# Nanobody substitutions against a DUF2218 domain-containing protein

The target is a DUF2218 domain-containing protein from Gammaproteobacteria.

Target sequence: MYQAKSKVKAERAAKYVDMLSHHFSRKVTVEKSEACSQVQFPMGLCHMSAVDGALVFRCEADSNDALQAVQSIIDRHIPLLKHIKDTKLDWTLETL

Starting nanobody, numbered sequentially along the chain: EVQLVESGGGLVQAGGSLRLSCVASGITLSGNILAWYRQPPGNERDWVATINGDLKSYADSVKGRFTVSRDNAKNTLYLQMNSLEPEDTATYYCWDFDGNIWGQGTLVTVSS

Backbone model:
């Protein structure tokens, strides 16, 4: 299991989780709970949450390539988030 | 009408090669996240490869043997499959993530 995390300051973090969850739910399965959203891409998972004014992503996959694919999907969708549209996510990788 | 049409499947002996094509009409593939999936007989649809801009990613079972690519001028996604094994037998589908559109599939049968 491979994981990558990114945290970005966003005043509208909770709104952005909702916006991305809705967007992805038209394409893939999204399971939403009180604190976070889990997006089930075919090659891996991404957990999205809003914590203390930050938007937090945690991607997981069974291989580095699959993890990269999930990360790239998230990176590609950041421009949809108005106030952070120019942000390049900084990913922290962890091999389990 | 928006559609993706796969072609290039067929019967091939183990160790052989095939090139699959996925031609789009009614939608432009340039800039989209595109993937190949396969469904072995009696099994669920499995991820094979993804192309996102210049980034290409592969399932472990095909890495080093398969190559995904795109020709934007022909609005076509490709999968070059080399060193085929009987376990690669499946119906192969292309998927446009941005449009959430699947092709109809093309059957690849690899005989031992």
């Amino acid at each position: 299991m491979y994981q990558a995390k990114s945290k970005v300051k966003a005043e509208r973090a909770a709104k952005y989780v909702d916006m991305l969850s809705h967007h992805f739910s038209r394409k893939v399965t999204v399971e939403k709970s009180e604190a976070c959203s889990q997006v089930q891409f075919p090659m891996g998972l991404c957990h999205m949450s809003a914590v203390d004014g930050a938007l937090v992503f945690r991607c997981e996959a069974d291989s580095n390539d699959a993890l990269q694919a999930v990360q790239s999907i998230i990176d590609r969708h950041i421009p949809l988030l108005k106030h952070i549209k120019d942000t390049k996510l900084d990913w922290t990788l962890e091999t389990l | 009408e928006v559609q993706l049409v796969e072609s290039g499947g067929g019967l091939v002996q183990a160790g052989g090669s095939l090139r699959l094509s996925c031609v789009a009409s009614g939608i432009t593939l340039s800039g989209n996240i595109l993937a190949w999936y396969r469904q072995p007989p009696g099994n669920e649809r499995d991820w094979v490869a993804t192309i996102n801009g210049d980034l290409k990613s592969y399932a472990d079972s095909v890495k080093g043997r398969f190559t995904v690519s795109r020709d934007n001028a022909k609005n076509t996604l490709y999968l070059q499959m080399n060193s085929l094994e009987p376990e690669d037998t499946a119906t192969y589908y292309c998927w446009d993530f941005d449009g959430n559109i699947w092709g109809q599939g093309t059957l690849v049968t690899v005989s031992s």

All structures and outcomes here are computed predictions, and none was measured in an experiment.

## Step 1: L55I

Binder Leu55, in CDR2, rested against the target's Gln68. With isoleucine there, computed binding was essentially unchanged, and the starting design stayed the running best. Ile55 only grazed target Ser72, which suggests that the Gln68 contact had contributed little.

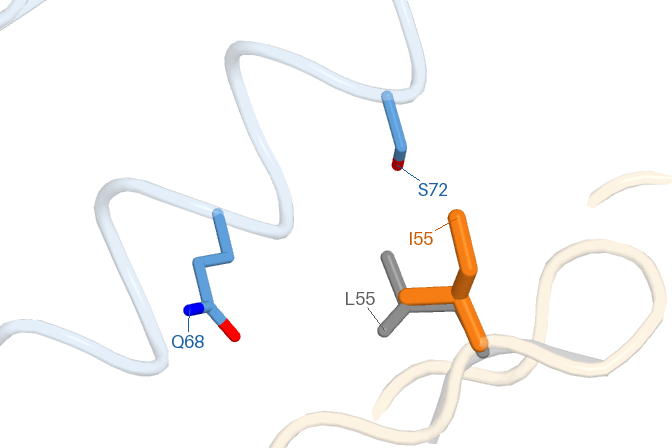
L55I with target Gln68 and Ser72; the old side chain is gray, the new one orange and the target's residues blue. Dashes in these pictures mark polar contacts in a single prediction; a bond that most other predictions lack is treated as absent in the text.

## Step 2: G31K and N52D

The backbone of binder Gly31, in CDR1, hydrogen-bonded to target Arg76, while Asn52 in CDR2 hydrogen-bonded to the side chain and backbone of target Ser72. The variant was a poorer predicted binder and was dropped. It could not be placed reliably on the target. Lysine may have repelled Arg76, and aspartate lacks asparagine's hydrogen-bond donor, but either could have been responsible.

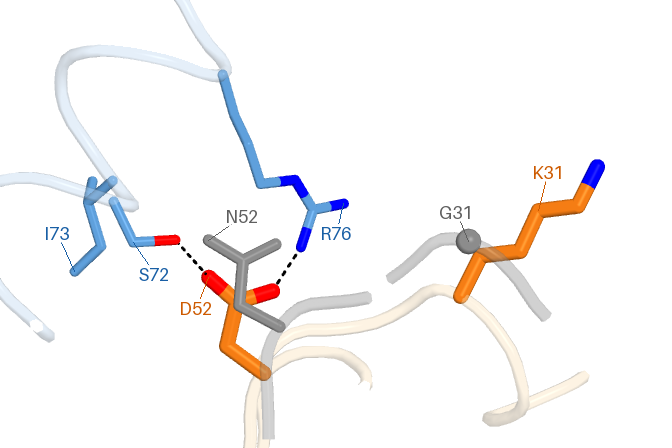
N52D and G31K with target Ser72, Ile73 and Arg76.

## Step 3: N52I

Binder Asn52, with its hydrogen bonds to target Ser72, was next replaced on its own. Computed binding went down, so the starting design was kept. Ile52 lay against target Ala69, Ser72 and Arg76, and binder Asp98 lost its salt bridge to Arg76. In this setting, the new packing apparently did not repay the lost polar contacts.

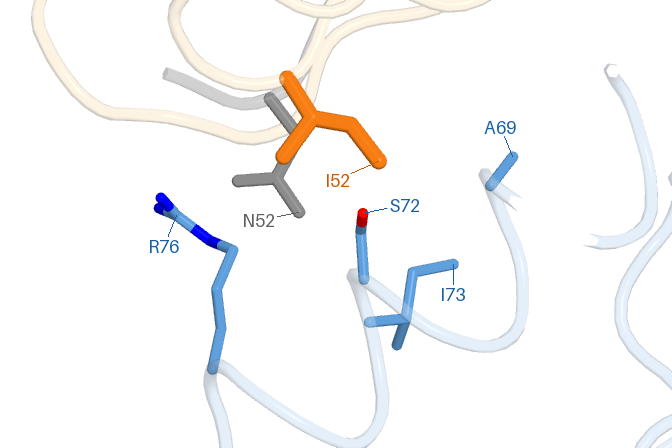
N52I with target Ala69, Ser72, Ile73 and Arg76.

## Step 4: D54G and K56I

In the binder's CDR2, Asp54 had no lasting target contact and Lys56 just brushed target Asp65. The pair was predicted to bind more tightly and became the running best. Gly54 and Ile56 made no new contacts, so the interface offered no explanation. An effect on the loop's shape is possible.

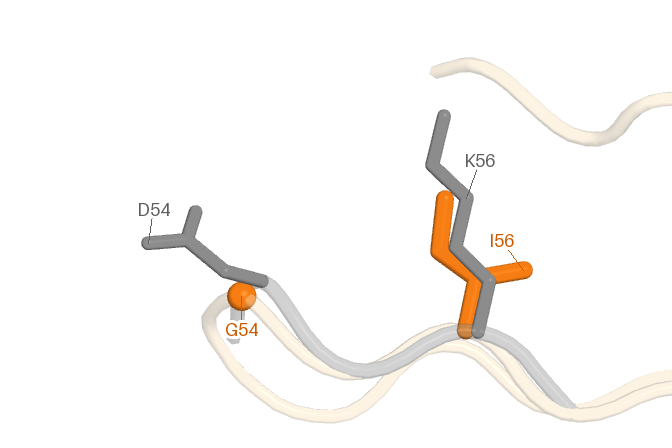
K56I and D54G, with no target residue near enough to draw.

## Step 5: T50M, I56R and F97E

Binder Thr50 and Ile56 lightly touched target Met43 and Asp65, respectively. Phe97, in CDR3, nestled among target Phe24, Lys27, Phe41, Ile73 and His77, and its backbone hydrogen-bonded to Lys27. Computed binding fell sharply, and the variant was discarded. No dependable complex emerged. Putting a charged glutamate in that largely hydrophobic pocket was the likeliest cause, though the other substitutions may have contributed.

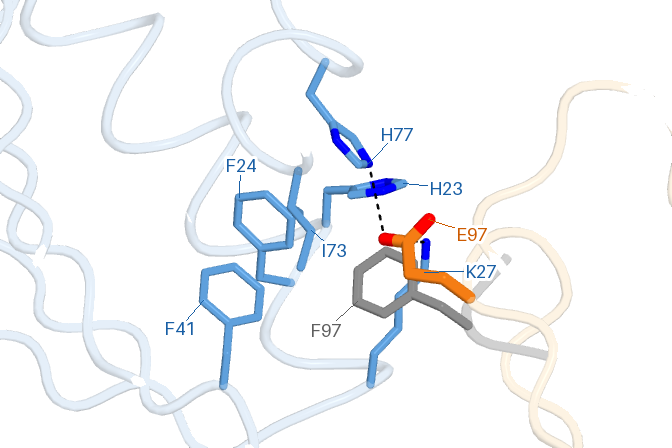
F97E with target His23, Phe24, Lys27, Phe41, Ile73 and His77.

## Step 6: N32D and N52V

Binder Asn32, in CDR1, skimmed target Arg76, and Asn52 still hydrogen-bonded to Ser72. This combination was a much poorer predicted binder and was not kept.

Asp32 formed a salt bridge with Arg76, and Val52 sat against Ser72 and Arg76. However, binder Gly31 and Ile33 lost their hold on Arg76, and Phe97 lost its backbone bond to target Lys27. The gains, which included a salt bridge from binder Asp98 to Lys27, seemingly could not offset this rearrangement.

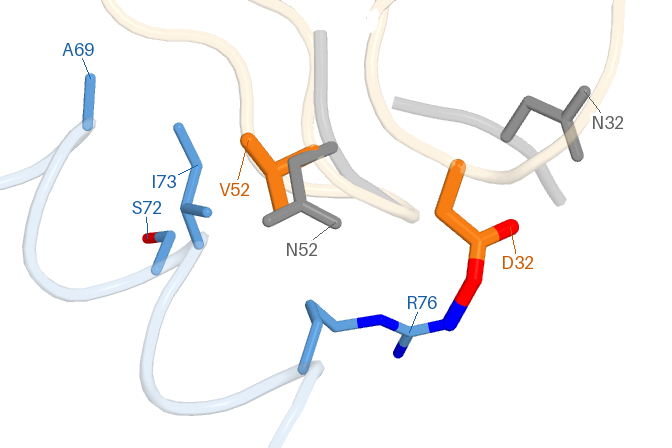
N52V and N32D with target Ala69, Ser72, Ile73 and Arg76.

## Step 7: N32R and G99N

Binder Asn32 had only glancing contact with target Arg76, as did Gly99 in CDR3 with target Lys27. The variant was predicted to bind far more weakly, leaving the running best in place. Arg32 still only brushed Arg76, and Asn99 found no regular partner. These small changes did not explain the loss, though charge repulsion or a strained CDR3 turn might.

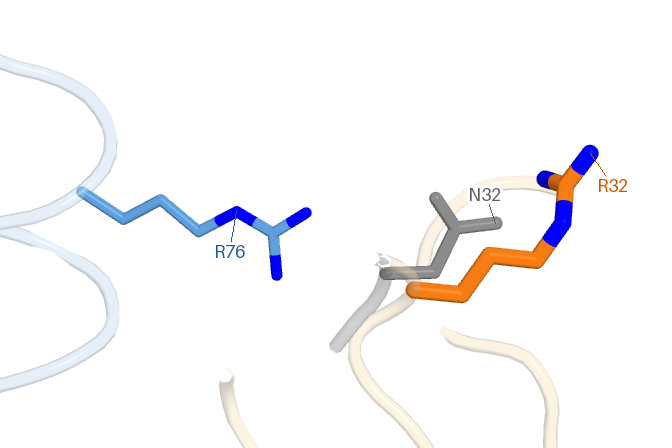
N32R with target Arg76.

## Step 8: L29I, T50V and N52V

Binder Leu29, in CDR1, made no consistent target contact, Thr50 grazed target Met43, and Asn52 hydrogen-bonded to Ser72. Computed binding went up, and all three substitutions entered the running best.

Ile29 stayed out of the interface, while Val50 settled against target Pro42 and Met43, and Val52 against Ser72 and Ile73. In the binder, Trp47 gained a hydrogen bond to the Pro42 backbone and Trp95 reached Lys27, although Tyr58 and Lys63 lost contacts with Asp65. Since N52V had also been part of step 6, its value may depend on its neighbours, perhaps on a nonpolar residue at position 50.

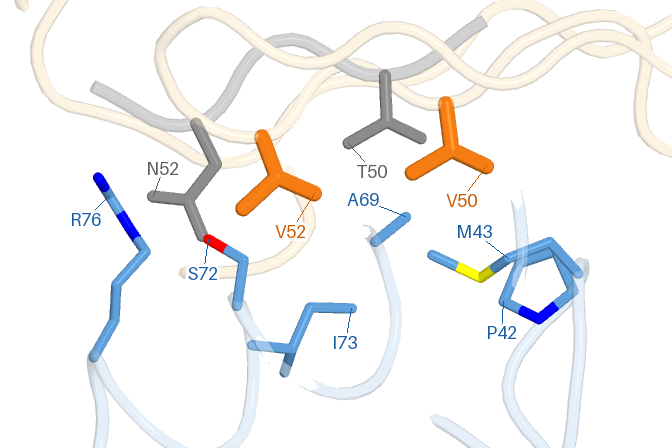
N52V and T50V with target Pro42, Met43, Ala69, Ser72, Ile73 and Arg76.

## Step 9: N32D, L34M and V50T

Binder Asn32 lay at the fringe of target Arg76, Leu34 in CDR1 had no regular target partner, and Val50 leaned on Pro42 and Met43. The result was a far poorer predicted binder and was set aside.

Asp32 again made a salt bridge with Arg76 while binder Gly31 lost its bond there, and Met34 stayed clear of the target. Thr50 shifted to target Ala69, and binder Trp47 lost its grip on Pro42. A polar hydroxyl at position 50 may have unsettled this hydrophobic patch.

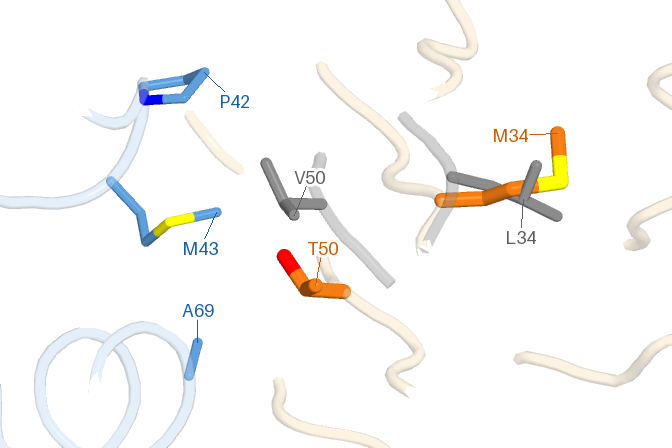
V50T and L34M with target Pro42, Met43 and Ala69.

## Step 10: N32D

Here binder Asn32, in faint contact with target Arg76, was changed alone. Computed binding held about level, and the running best stayed the same. Asp32 made no persistent contact, although binder Val52 reached Arg76 and Ser57 hydrogen-bonded to target Asp65. N32D by itself was therefore unlikely to account for step 9, and its salt bridge evidently depended on context.

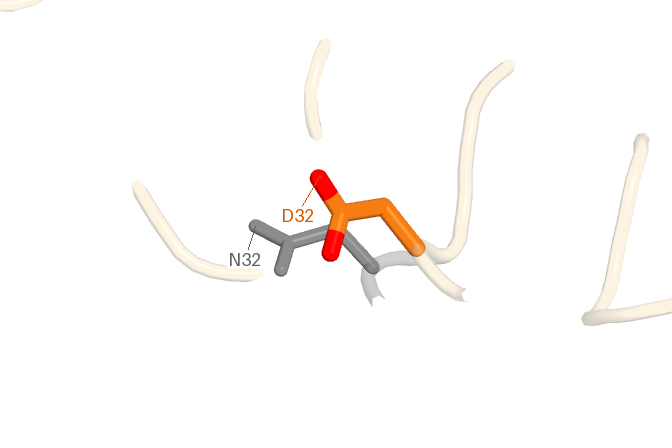
N32D, with no target residue within drawing range.

## Step 11: N32K and F97T

Binder Asn32 grazed target Arg76, while Phe97 contacted Phe24, Lys27 and Phe41 and kept its backbone bond to Lys27. The pair was predicted to bind much more weakly and was dropped. Its position on the target was uncertain. Threonine was probably too small and polar to replace the ring, and lysine near Arg76 may have added to the cost.

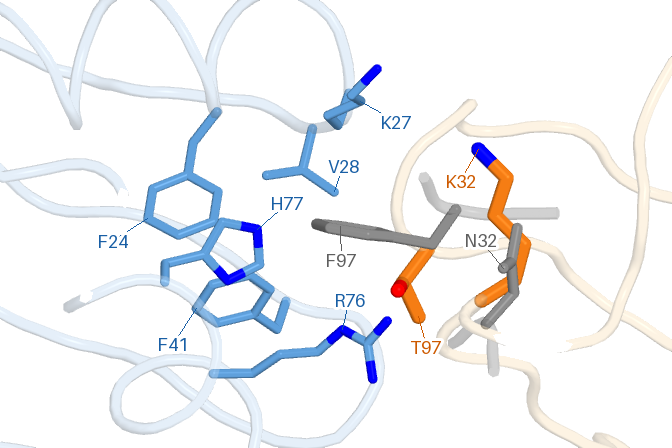
F97T and N32K with target Phe24, Lys27, Val28, Phe41, Arg76 and His77.

## Step 12: G31N and L34M

Binder Gly31 held target Arg76 through its backbone, and Leu34 had no settled contact with the target. This was a better predicted binder, and it became the running best.

Asn31 kept the backbone bond and added a side-chain hydrogen bond to Arg76, a natural pairing of amide oxygen and guanidinium. Met34 remained outside the interface. The added bond is a plausible reason, but the two substitutions were not tested separately. L34M's presence here also pointed further toward V50T as the trouble in step 9.

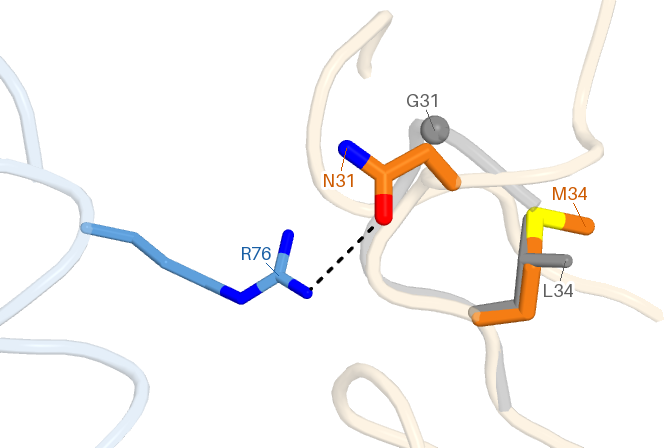
G31N and L34M with target Arg76.

## Step 13: N31Y and N100W

Binder Asn31 hydrogen-bonded to target Arg76 through both backbone and side chain. Asn100, in CDR3, bonded to the backbone of target Arg26 and lay along Lys27. Computed binding dropped steeply, so neither substitution was kept.

Tyr31 retained only the backbone bond, Trp100 rested on Arg26 and Lys27 without a hydrogen bond, and binder Ser57 lost touch with target Met43. Aromatic bulk seemed a poor exchange for amide hydrogen bonds at these polar sites.

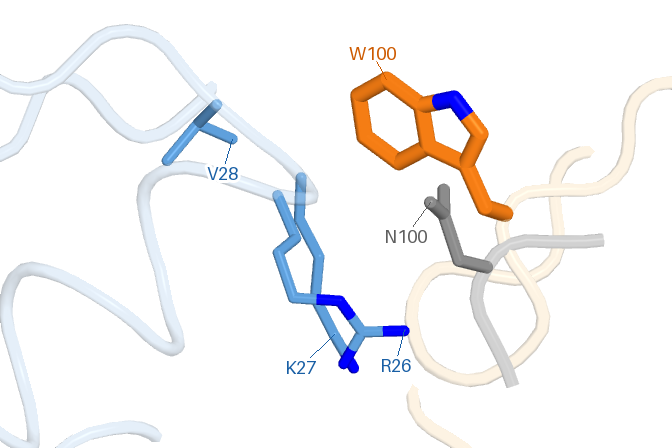
N100W with target Arg26, Lys27 and Val28.

## Step 14: S57D and F97Y

Binder Ser57, in CDR2, sat against target Met43, and Phe97 against Phe24, Lys27 and Phe41. The variant was a much poorer predicted binder and was not carried forward. No trustworthy binding arrangement was found. Tyrosine's hydroxyl may not have suited the pocket, or aspartate may have been unwelcome beside Met43 and the acidic Asp65.

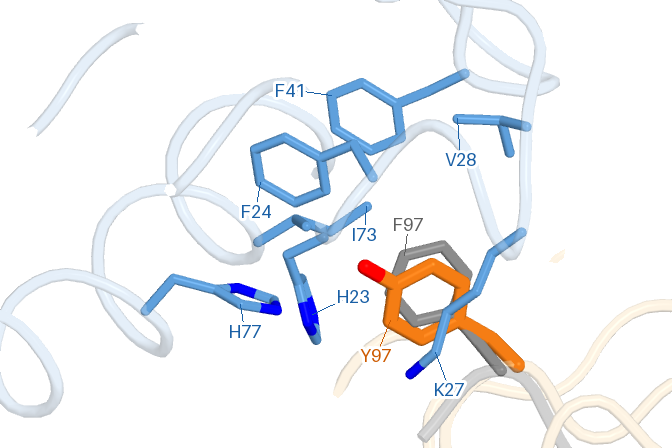
F97Y with target His23, Phe24, Lys27, Val28, Phe41, Ile73 and His77.

## Step 15: V52T and I56K

Binder Val52 contacted target Ser72, Ile73 and Arg76, while Ile56 just reached Asp65. With both replaced, the design was predicted to bind far more weakly, and the running best stood.

Thr52 hydrogen-bonded to Ser72 and touched Ala69 but gave up Ile73 and Arg76. Lys56 formed no salt bridge with Asp65, and binder Ser57 again lost Met43. Weaker hydrophobic packing could explain the loss, as could undoing part of step 4.

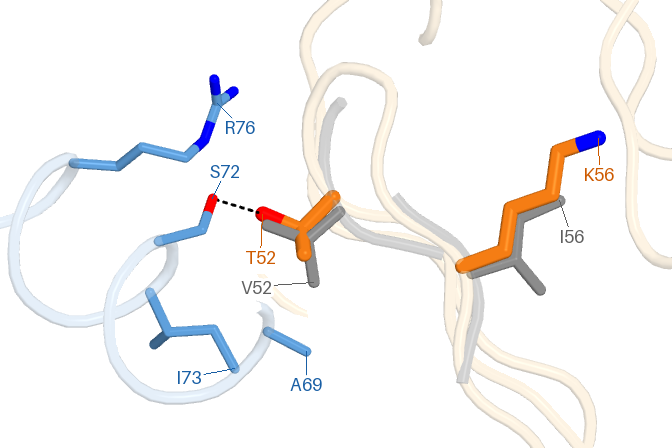
V52T and I56K with target Ala69, Ser72, Ile73 and Arg76.

## Step 16: G53F and S57I

In the binder's CDR2, Gly53 brushed target Arg76 and Ser57 lay against Met43. Computed binding showed no real change, and the pair was not adopted.

Phe53 covered target Ser72 and Arg76, and Ile57 spread over Met43, Asp65, Ala66 and Ala69. Elsewhere, binder Ile33 lost Ile73, Tyr37 lost Pro42 and Val52 lost Ser72. The larger side chains appeared to redistribute contact with no net benefit.

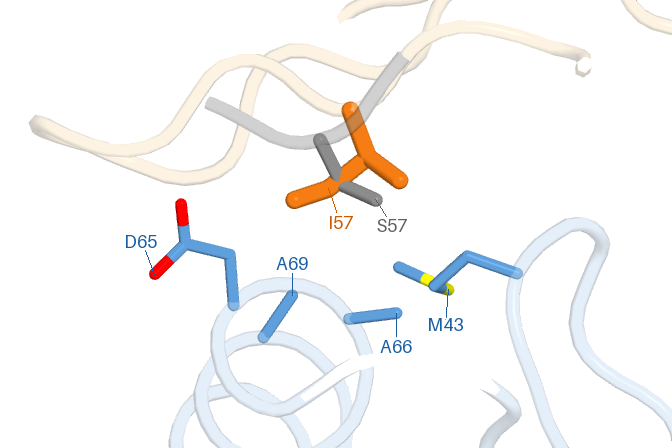
S57I with target Met43, Asp65, Ala66 and Ala69.

## Step 17: N31H and I33V

Binder Asn31 hydrogen-bonded to target Arg76, and Ile33, also in CDR1, pressed against Ile73 and Arg76. Computed binding went down, and the running best was retained.

His31 kept only the backbone bond, while Val33 reached the same partners with a shorter side chain. The missing hydrogen bond or looser packing may have outweighed a salt bridge gained between binder Asp98 and Arg76.

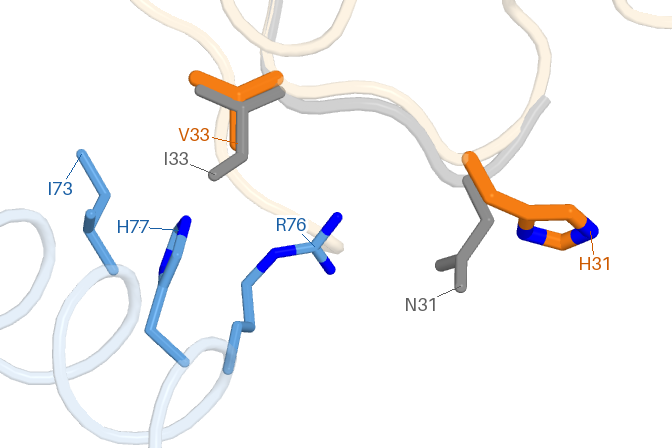
I33V and N31H with target Ile73, Arg76 and His77.

## Step 18: V50W

Binder Val50 rested on target Pro42 and Met43. With tryptophan in its place, the design was predicted to bind more tightly and became the running best.

Trp50 kept both partners and extended to target Val28, Phe41 and Ile73, while binder Leu55 gained Ala69. There was a price: binder Tyr37 lost Pro42, and Trp47 lost Met43 and its hydrogen bond to Pro42. The indole ring probably filled a hydrophobic hollow that valine had only partly covered.

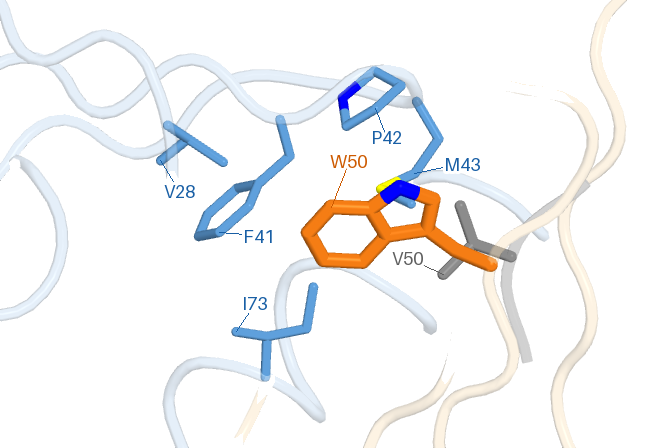
V50W with target Val28, Phe41, Pro42, Met43 and Ile73.

## The final design

The best design overall came from step 18 and carried L29I, G31N, L34M, T50W, N52V, D54G and K56I relative to the start. It was a far better predicted binder than the starting nanobody, with a confidently modelled interface.

Final sequence: EVQLVESGGGLVQAGGSLRLSCVASGITISNNIMAWYRQPPGNERDWVAWIVGGLISYADSVKGRFTVSRDNAKNTLYLQMNSLEPEDTATYYCWDFDGNIWGQGTLVTVSS

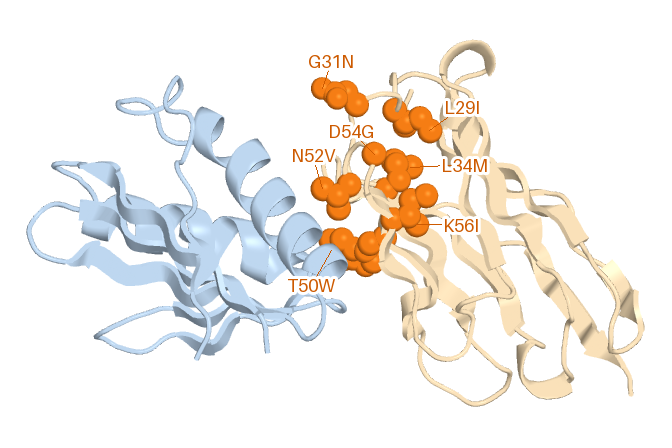
The final complex, with the target pale blue, the binder pale orange and the side chains that differ from the start as orange spheres.

## What this target wants from a binder

The predictions favored a hydrophobic centre. A large aromatic residue at binder position 50 covered target Val28, Phe41, Pro42, Met43 and Ile73, and V50W was the only gain traceable to a single substitution. Beside it, Val52 and Ile33 met Ile73, and Trp47 met Pro42. Valine at 52 appeared in a gain only when position 50 was also nonpolar.

Phenylalanine was favored at binder position 97, against target Phe24 and Lys27. Every variant that replaced it was a far poorer predicted binder, although each carried other substitutions too. Binder Trp95, Asp98 and Asn100 also held Lys27.

At the polar edges, the predictions leaned toward asparagine at binder positions 31 and 100. Position 31 kept its backbone bond to target Arg76 in the final complex, though its side-chain bond was no longer evident. Gly54 and Ile56 were favored as a pair, for reasons the contacts did not reveal.

The patterns to avoid, all inferred from combined substitutions, were positive charge at binder positions 31 and 32 near Arg76, polar replacements at 97, a return to threonine at 50, and aromatic rings at 31 and 100. Extra bulk at 53 and 57 brought no predicted benefit, and a new salt bridge to Arg76 never came with better computed binding.